The binder covers a stretch of β-sheet on the ATP synthase epsilon chain, here from an unclassified Elusimicrobiota bacterium. Nonpolar side chains fill the middle of this surface, with loops and charged residues around the rim.

Target: MKEKILLSIVTPEKGYLTEGKVDFVTLPALEGEMGILPGHISFVVHLKDGFLRYSSDGEEEMFAILGGFAQVDKNKVIVLAEGAELTKEIDEELARQEYQKAKDDLSKKGAAVDLDAANASLRRSSLRIKALELKGKIRRRKK

Starting binder, 73 residues long: MKEQIKAFLEFALEFLNYKKISPEVFKAIKEALEEISKPKDSPLYYAYDEFKKVKNADELRKILEEALKRFEQ

Predicted complex (target, then binder):
């Protein structure tokens, strides 16, 4: 039987996957996409905003990850992320709406705008839109 | 390597300061820190037993704050 990796993905708010058994994991590491197979030595890697992919029994899944870290050891990968979302659950209309609002807010300079919130919203929505493009739910880049 | 561990500690501390931490999230952070501190050559080795024994987020936060203090010295 093929060795498995126990994958956990958590954010401050909750666990999205807890010790799920997967065949491999691809991490959006700061230096570039990094594949993890069973038997790796222990290390910590910084993650950028991007996509975590994993395969379980021939079925591939993808999470959109808002930056963080992964701790990798022999048979376990623990991802601590600022945000995580299964890409198949992303709502296209809400993602586009959030993106446009964040852009609008950021173009309105002044004390009345919460720039940190607008930047976070832009970051999250930009990644969601990229995820939809990769999964083919958006018919290619419109415009 | 030491810089990556420091950055990880800073990030994990943000988790603990964010708001109430669910048991699953606490367990994941604790287990990651146990593994990072387990090698004898780890800059966190002195705290390995503490990471293993820690029972709640408040205790873990104090351990992380002390660790970061040591990195800044």
């Amino acid at each position: 039987m093929k060795e498995k990796i126990l994958l956990s993905i958590v954010t401050p708010e909750k666990g999205y996957l807890t010790e799920g058994k997967v065949d491999f994991v691809t991490l959006p590491a700061l230096e570039g996409e990094m594949g993890i197979l069973p038997g790796h030595i222990s290390f910590v890697v910084h993650l950028k905003d991007g996509f975590l992919r994993y395969s379980s029994d021939g079925e591939e899944e993808m999470f959109a990850i808002l930056g963080g870290f992964a701790q990798v050891d022999k048979n376990k990968v623990i991802v601590l992320a600022e945000g995580a979302e299964l890409t198949k659950e992303i709502d296209e209309e809400l993602a586009r709406q959030e993106y446009q609002k964040a852009k609008d807010d950021l173009s309105k300079k002044g004390a009345a705008v919460d720039l940190d919130a607008a930047n976070a919203s832009l970051r999250r929505s930009s990644l969601r839109i990229k995820a939809l493009e990769l999964k083919g739910k958006i018919r290619r880049r419109k415009k | 390597m030491k810089e990556q561990i420091k950055a990880f500690l800073e990030f994990a501390l943000e988790f603990l300061n964010y708001k109430k931490i669910s048991p699953e999230v606490f367990k994941a952070i604790k287990e990651a820190l146990e593994e990072i501190s387990k090698p004898k050559d780890s800059p966190l080795y002195y705290a390995y037993d503490e990471f293993k024994k820690v029972k709640n987020a408040d205790e873990l936060r104090k351990i992380l704050e002390e660790a970061l203090k040591r990195f800044e010295q």

Two binder helices lie across the sheet. The first sets F8, F11 and F15 against a patch that includes target V10, V44, F69 and L80, while the second runs past target I78, Q71 and D73. All the structures are models, and every effect comes from comparing predicted interfaces, with nothing measured. Each variant mutates the reference, the best binder so far, and is compared with it.

For binding to the target, F8Y+Y18H+I36R is predicted to be highly detrimental. Y8 keeps its old neighbours and hydrogen-bonds to target Q71, H18 still touches target P12, and R36 forms a salt bridge with target D73. However, the second helix loses contacts at A28, E31 and A32, so the new polar bonds may come at the expense of fit.

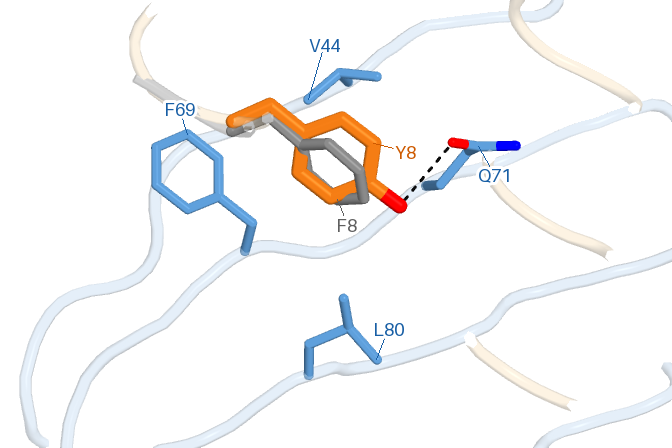
F8Y beside target V44, F69, Q71 and L80, with the old side chain gray, the new one orange and target residues blue. Dashes in these pictures mark polar contacts in a single prediction; the description keeps to bonds found in a majority of the models.

The modelled grip of the F11Q+A32I variant loosens sharply. F11 spans target G68, F69 and L80 through E82, whereas glutamine reaches only F69. I32 keeps alanine's partners, making the lost ring the more visible suspect.

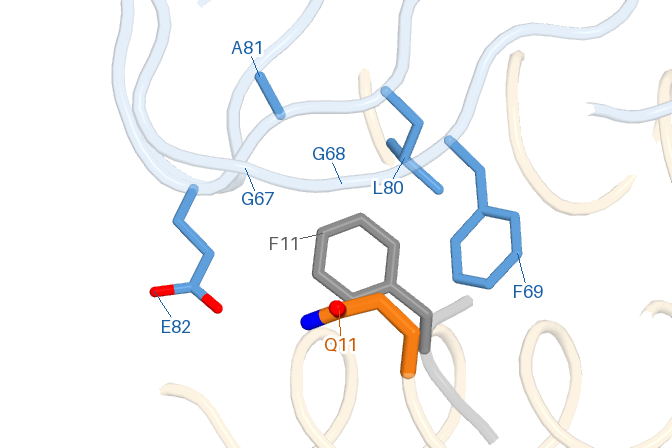
F11Q with target G68, F69, L80, A81 and E82.

Next is E35N+I36T, and relative to the reference, predicted binding improves. N35 removes a negative charge near target D73, rests against that residue and hydrogen-bonds through its backbone to target S42. Binder K38 also pairs with D73. T36 only grazes target V44 and Q71, where isoleucine sat snugly, so relief of repulsion is the likelier explanation. This variant becomes the reference.

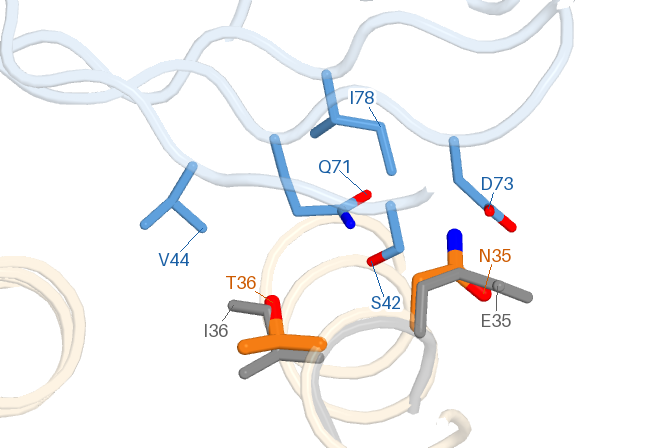
E35N+I36T near target S42, V44, Q71 and D73.

If the binder is given Q4M+A28F, it will likely bind no differently. M4 settles onto target V44 through H46 and F69, and F28 spreads from target V10 to S8, T18, E19 and I78. Binder E24 loses its hydrogen bond to T18, and the added coverage brings no net gain.

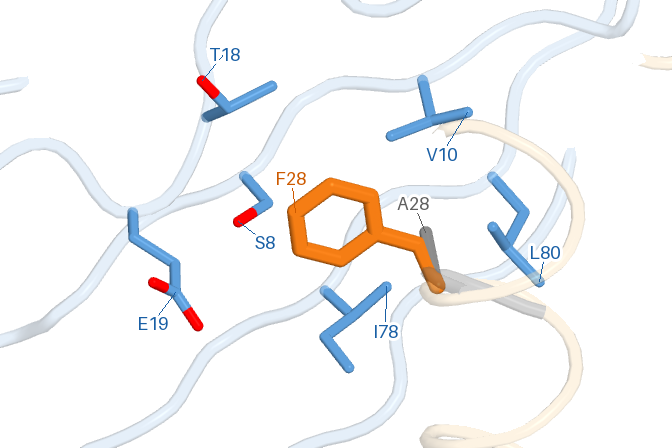
A28F with target S8, V10, T18, E19 and I78.

With V25T+E31R, the binder is expected to bind about as tightly. T25 leaves target K14 and hydrogen-bonds to the backbone of target T11 and P12. R31 trades a salt bridge to target K76 for one to E19. The K38 bridge disappears, and gains and losses may simply cancel.

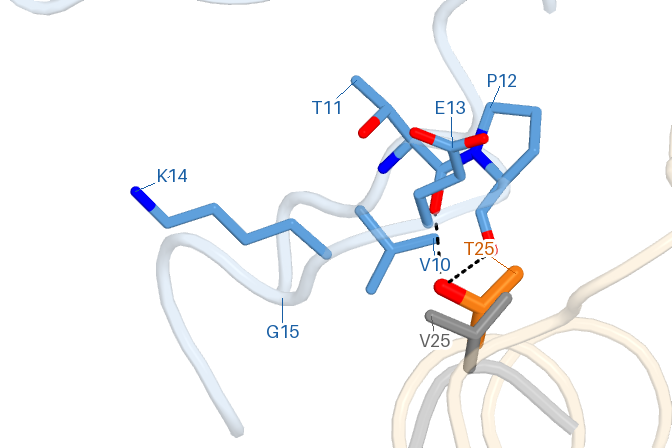
V25T beside the target segment from V10 to G15.

Under V25M+A28L+P39S, the predicted interface becomes weaker. M25 adds contact with target T11 and P12, L28 moves off target V10 onto S8 and I78, and S39 gives up proline's faint touch on target S42. These shifts offer no clear cause.

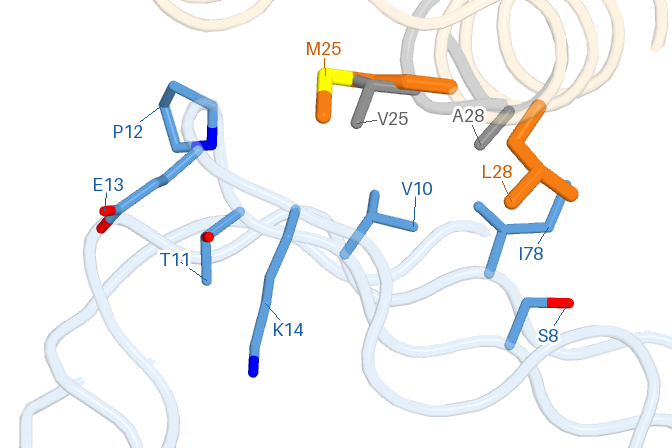
V25M+A28L with target S8, V10, T11, P12, K14 and I78.

F15V+I29R+K38H is predicted to be very damaging to binding, and the binder can no longer be placed reliably. In the reference, F15 covers target V10 through P12, L80 and A81. Shrinking it, putting a charge near L80 and removing K38's salt bridge could each contribute.

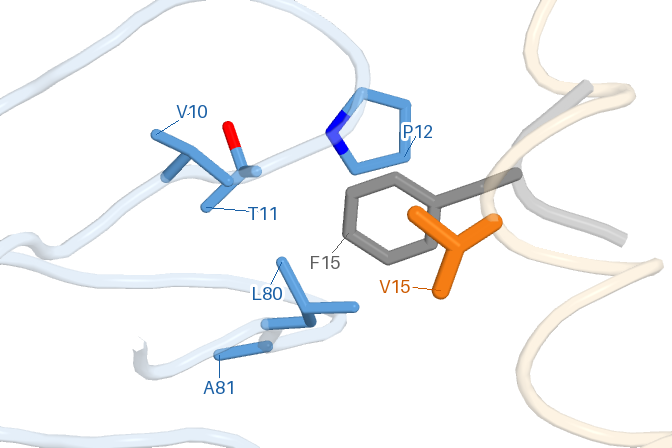
F15V overlaid on the reference pose, with target V10, T11, P12, L80 and A81.

The grip of F8L+T36D is computed to slacken greatly. Leucine keeps target F69 but loses V44 and L80, suggesting that being hydrophobic is not enough here. D36 remains marginal, though it returns an acid to the region of target D73, and the K38 bridge is lost.

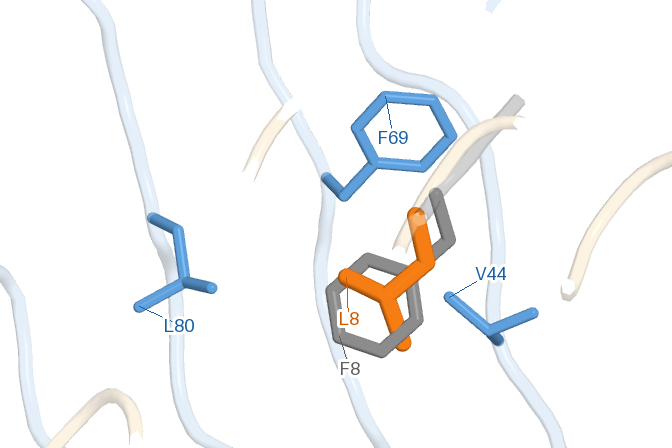
F8L against target V44, F69 and L80.

For F15W+E24P, predicted binding stays essentially unchanged. Tryptophan meets the same target residues as phenylalanine, so this site appears to accept a larger ring. P24 drops the hydrogen bond to target T18 without evident net cost.

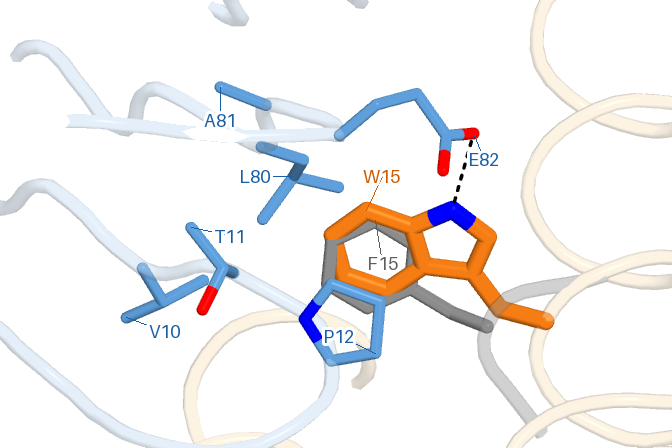
F15W with target V10, T11, P12, L80 and A81.

Given Q4L+E31A, the binder will likely hold the target much as before. L4 makes fuller contact with target V44 and F69. A31 sheds both the attraction to target K76 and the repulsion from target E19, which may offset each other.

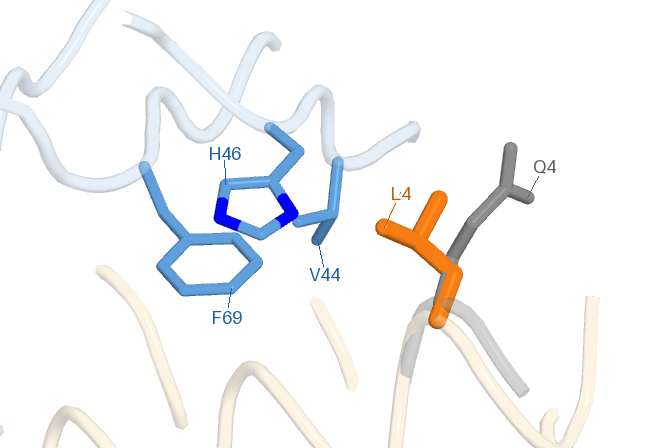
Q4L near target V44, H46 and F69.

With A7W+F8L+F11N, the binder is expected to bind far less tightly. W7 lies on target H46 instead of F69, L8 only brushes target V44 and F69, and N11 retains F69 alone. The first helix gives up much of its nonpolar footprint, a plausible cause.

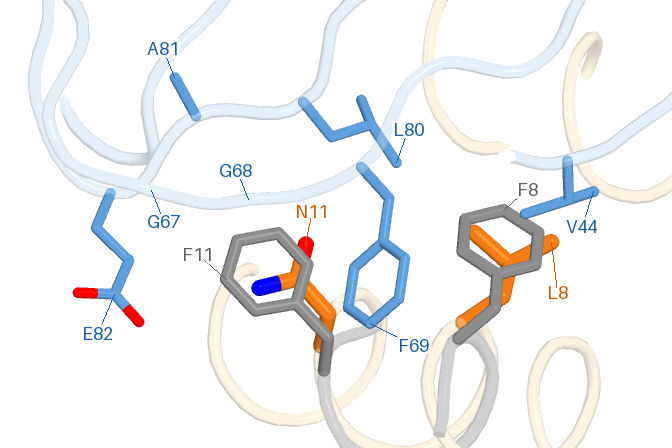
F11N and F8L with target V44, G68, F69, L80, A81 and E82.

Under Y18N+A32Q, the modelled interface becomes much weaker. N18 loses tyrosine's hydrogen bond to target E13 and most of its contact with P12. Q32 gains hydrogen bonds to target Q71 and the I78 backbone, but binder N35 and K38 let go of target D73. The longer side chain may be unsettling the helix.

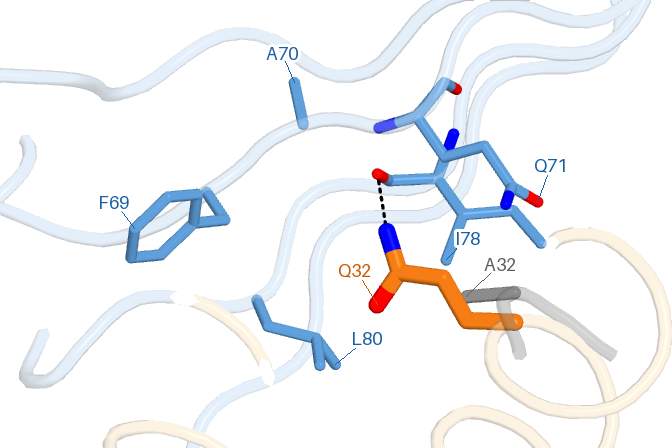
A32Q among target F69, Q71, I78 and L80.

For target binding, E24R+A28F+I29L is predicted to be neutral. R24 preserves the hydrogen bond to target T18 despite the reversed charge, and L29 skims target L80 as isoleucine does. F28 again covers more target surface with no overall benefit.

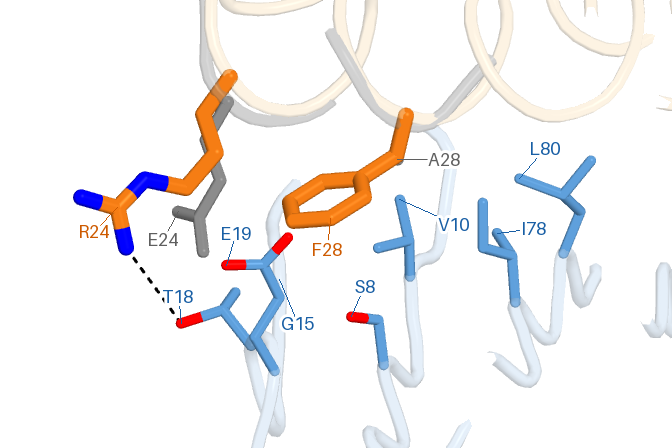
A28F and E24R with target S8, V10, T18, E19 and I78.

The predicted grip of F8N+E31M loosens drastically, leaving no trustworthy placement. M31 cannot form the salt bridge to target K76, but neither can alanine in the neutral Q4L+E31A. Suspicion therefore falls on N8, a small polar group replacing the ring over target V44, F69 and L80.

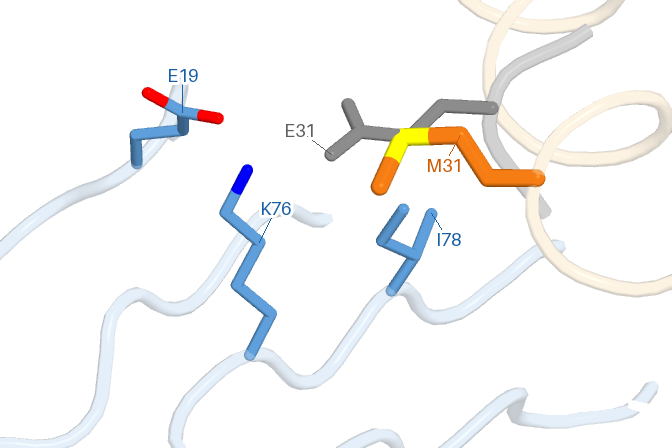
E31M with target E19, K76 and I78.

Turning to A7S+V25T, computed binding holds level with the reference. S7 stays against target F69, so a small polar residue seems acceptable. T25 again bonds to the backbone of target T11 and P12, and again binder E24 and K38 lose their polar links.

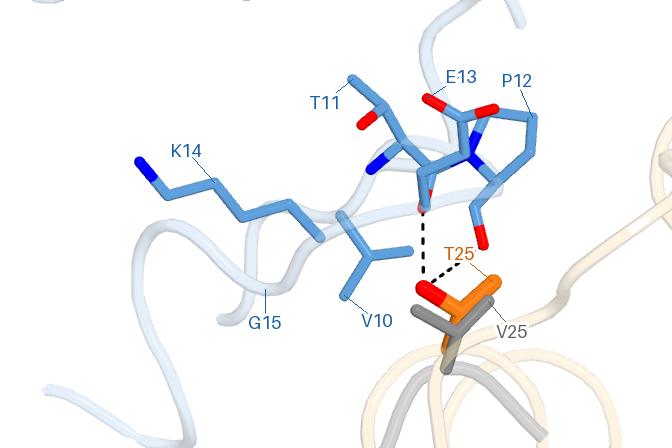
V25T with target V10, T11, P12 and K14.

If the binder receives F8V+F15A, it will likely bind much worse. V8 reaches only target F69, and A15 only target P12. Both withdraw from target L80, and these short side chains probably leave the nonpolar centre underfilled.

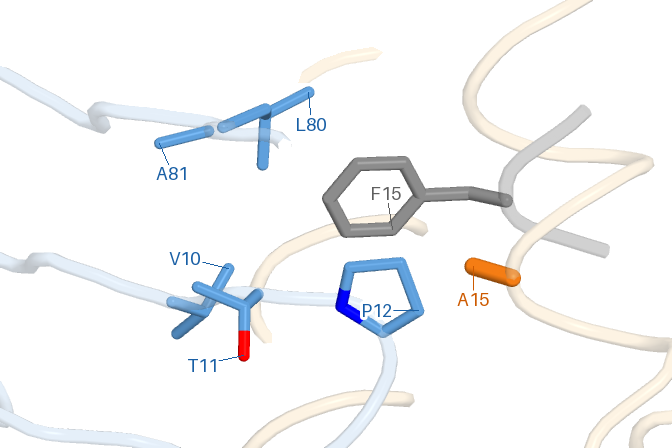
F15A facing target V10, T11, P12, L80 and A81.

With Y18H+S22A+V25S, the binder is expected to bind more tightly. H18 preserves tyrosine's contacts with target P12 and E13. A22, at a previously unengaged loop position, rests on E13 and makes a backbone-to-backbone hydrogen bond with P12. S25 bonds to the backbone of target T11 and P12, while binder E24 shifts to target G15. The neutral V25T variants form similar bonds around P12, so those alone do not explain the gain. All three mutations join the reference.

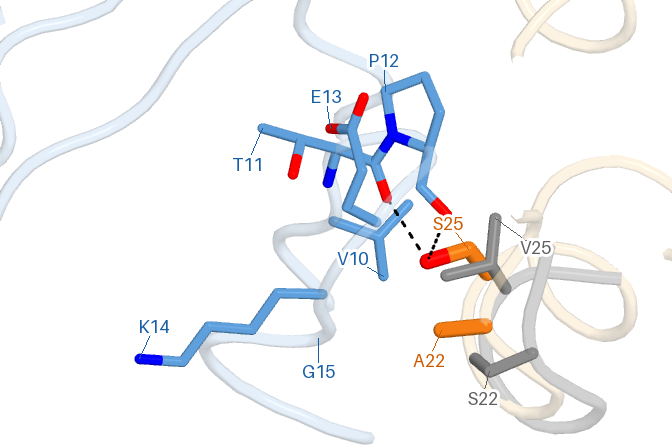
V25S and S22A along target V10 through G15.

Under A7D+E24R+A32L, the interface is predicted to weaken severely. D7 leaves target F69 for H46, R24 swaps target G15 for T18, and L32 loses target I78. Binder F8 also comes off target L80. Since E24R is tolerated in an earlier variant, the charge at 7 or the bulk at 32 is the likelier problem.

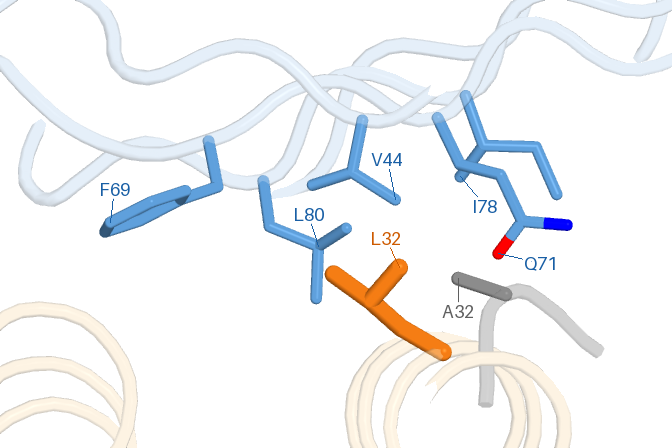
A32L with target V44, F69, Q71, I78 and L80.

For binding, F11K+F15S+I29E is predicted to be deeply harmful, and no dependable complex emerges. All three original side chains touch target L80. Their charged or polar replacements would be costly to bury there, which probably accounts for the collapse.

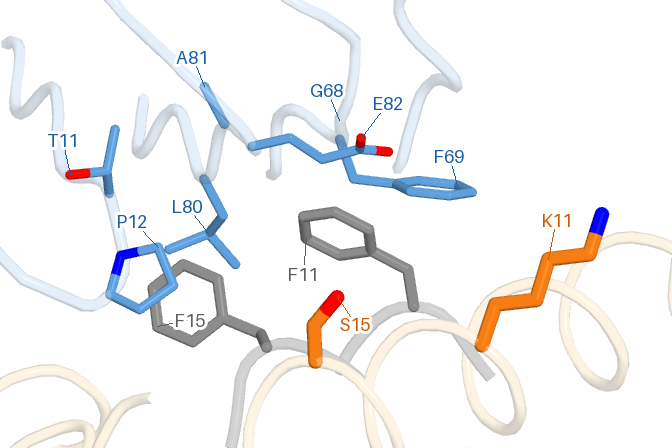
F15S and F11K overlaid on the reference pose, with target P12, F69, L80 and A81.

The best design overall carries Y18H+S22A+V25S+E35N+I36T. Its interface is modelled with confidence, and it is predicted to bind far better than the starting binder.

Final binder: MKEQIKAFLEFALEFLNHKKIAPESFKAIKEALENTSKPKDSPLYYAYDEFKKVKNADELRKILEEALKRFEQ

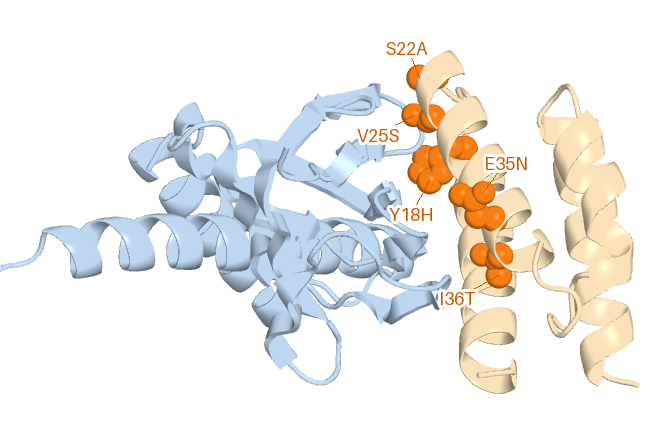
The final complex, with the target pale blue, the binder pale orange and side chains that differ from the start as orange spheres.

Because mutations always come in groups, the lessons for individual positions are inferences. Above all, the predictions favor aromatic rings at binder positions 8, 11 and 15, covering the target patch around V10, V44, F69 and L80. Phenylalanine suits all three, and tryptophan is tolerated at 15. Every variant with a smaller side chain at any of them fares much worse, as does the one with tyrosine at 8. Beside this core, the models prefer small residues at 7 and 32 and a nonpolar one at 29.

At the rim, the predictions favor histidine at 18, alanine at 22 and serine at 25 together against the target's P12 loop, and uncharged N35 and T36 near target D73. Positions 4, 24 and 31 appear permissive, and extra bulk at 4 or 28 earns nothing. What they discourage is charge in the nonpolar centre, acids near D73, and giving up close aromatic packing even when new hydrogen bonds form elsewhere.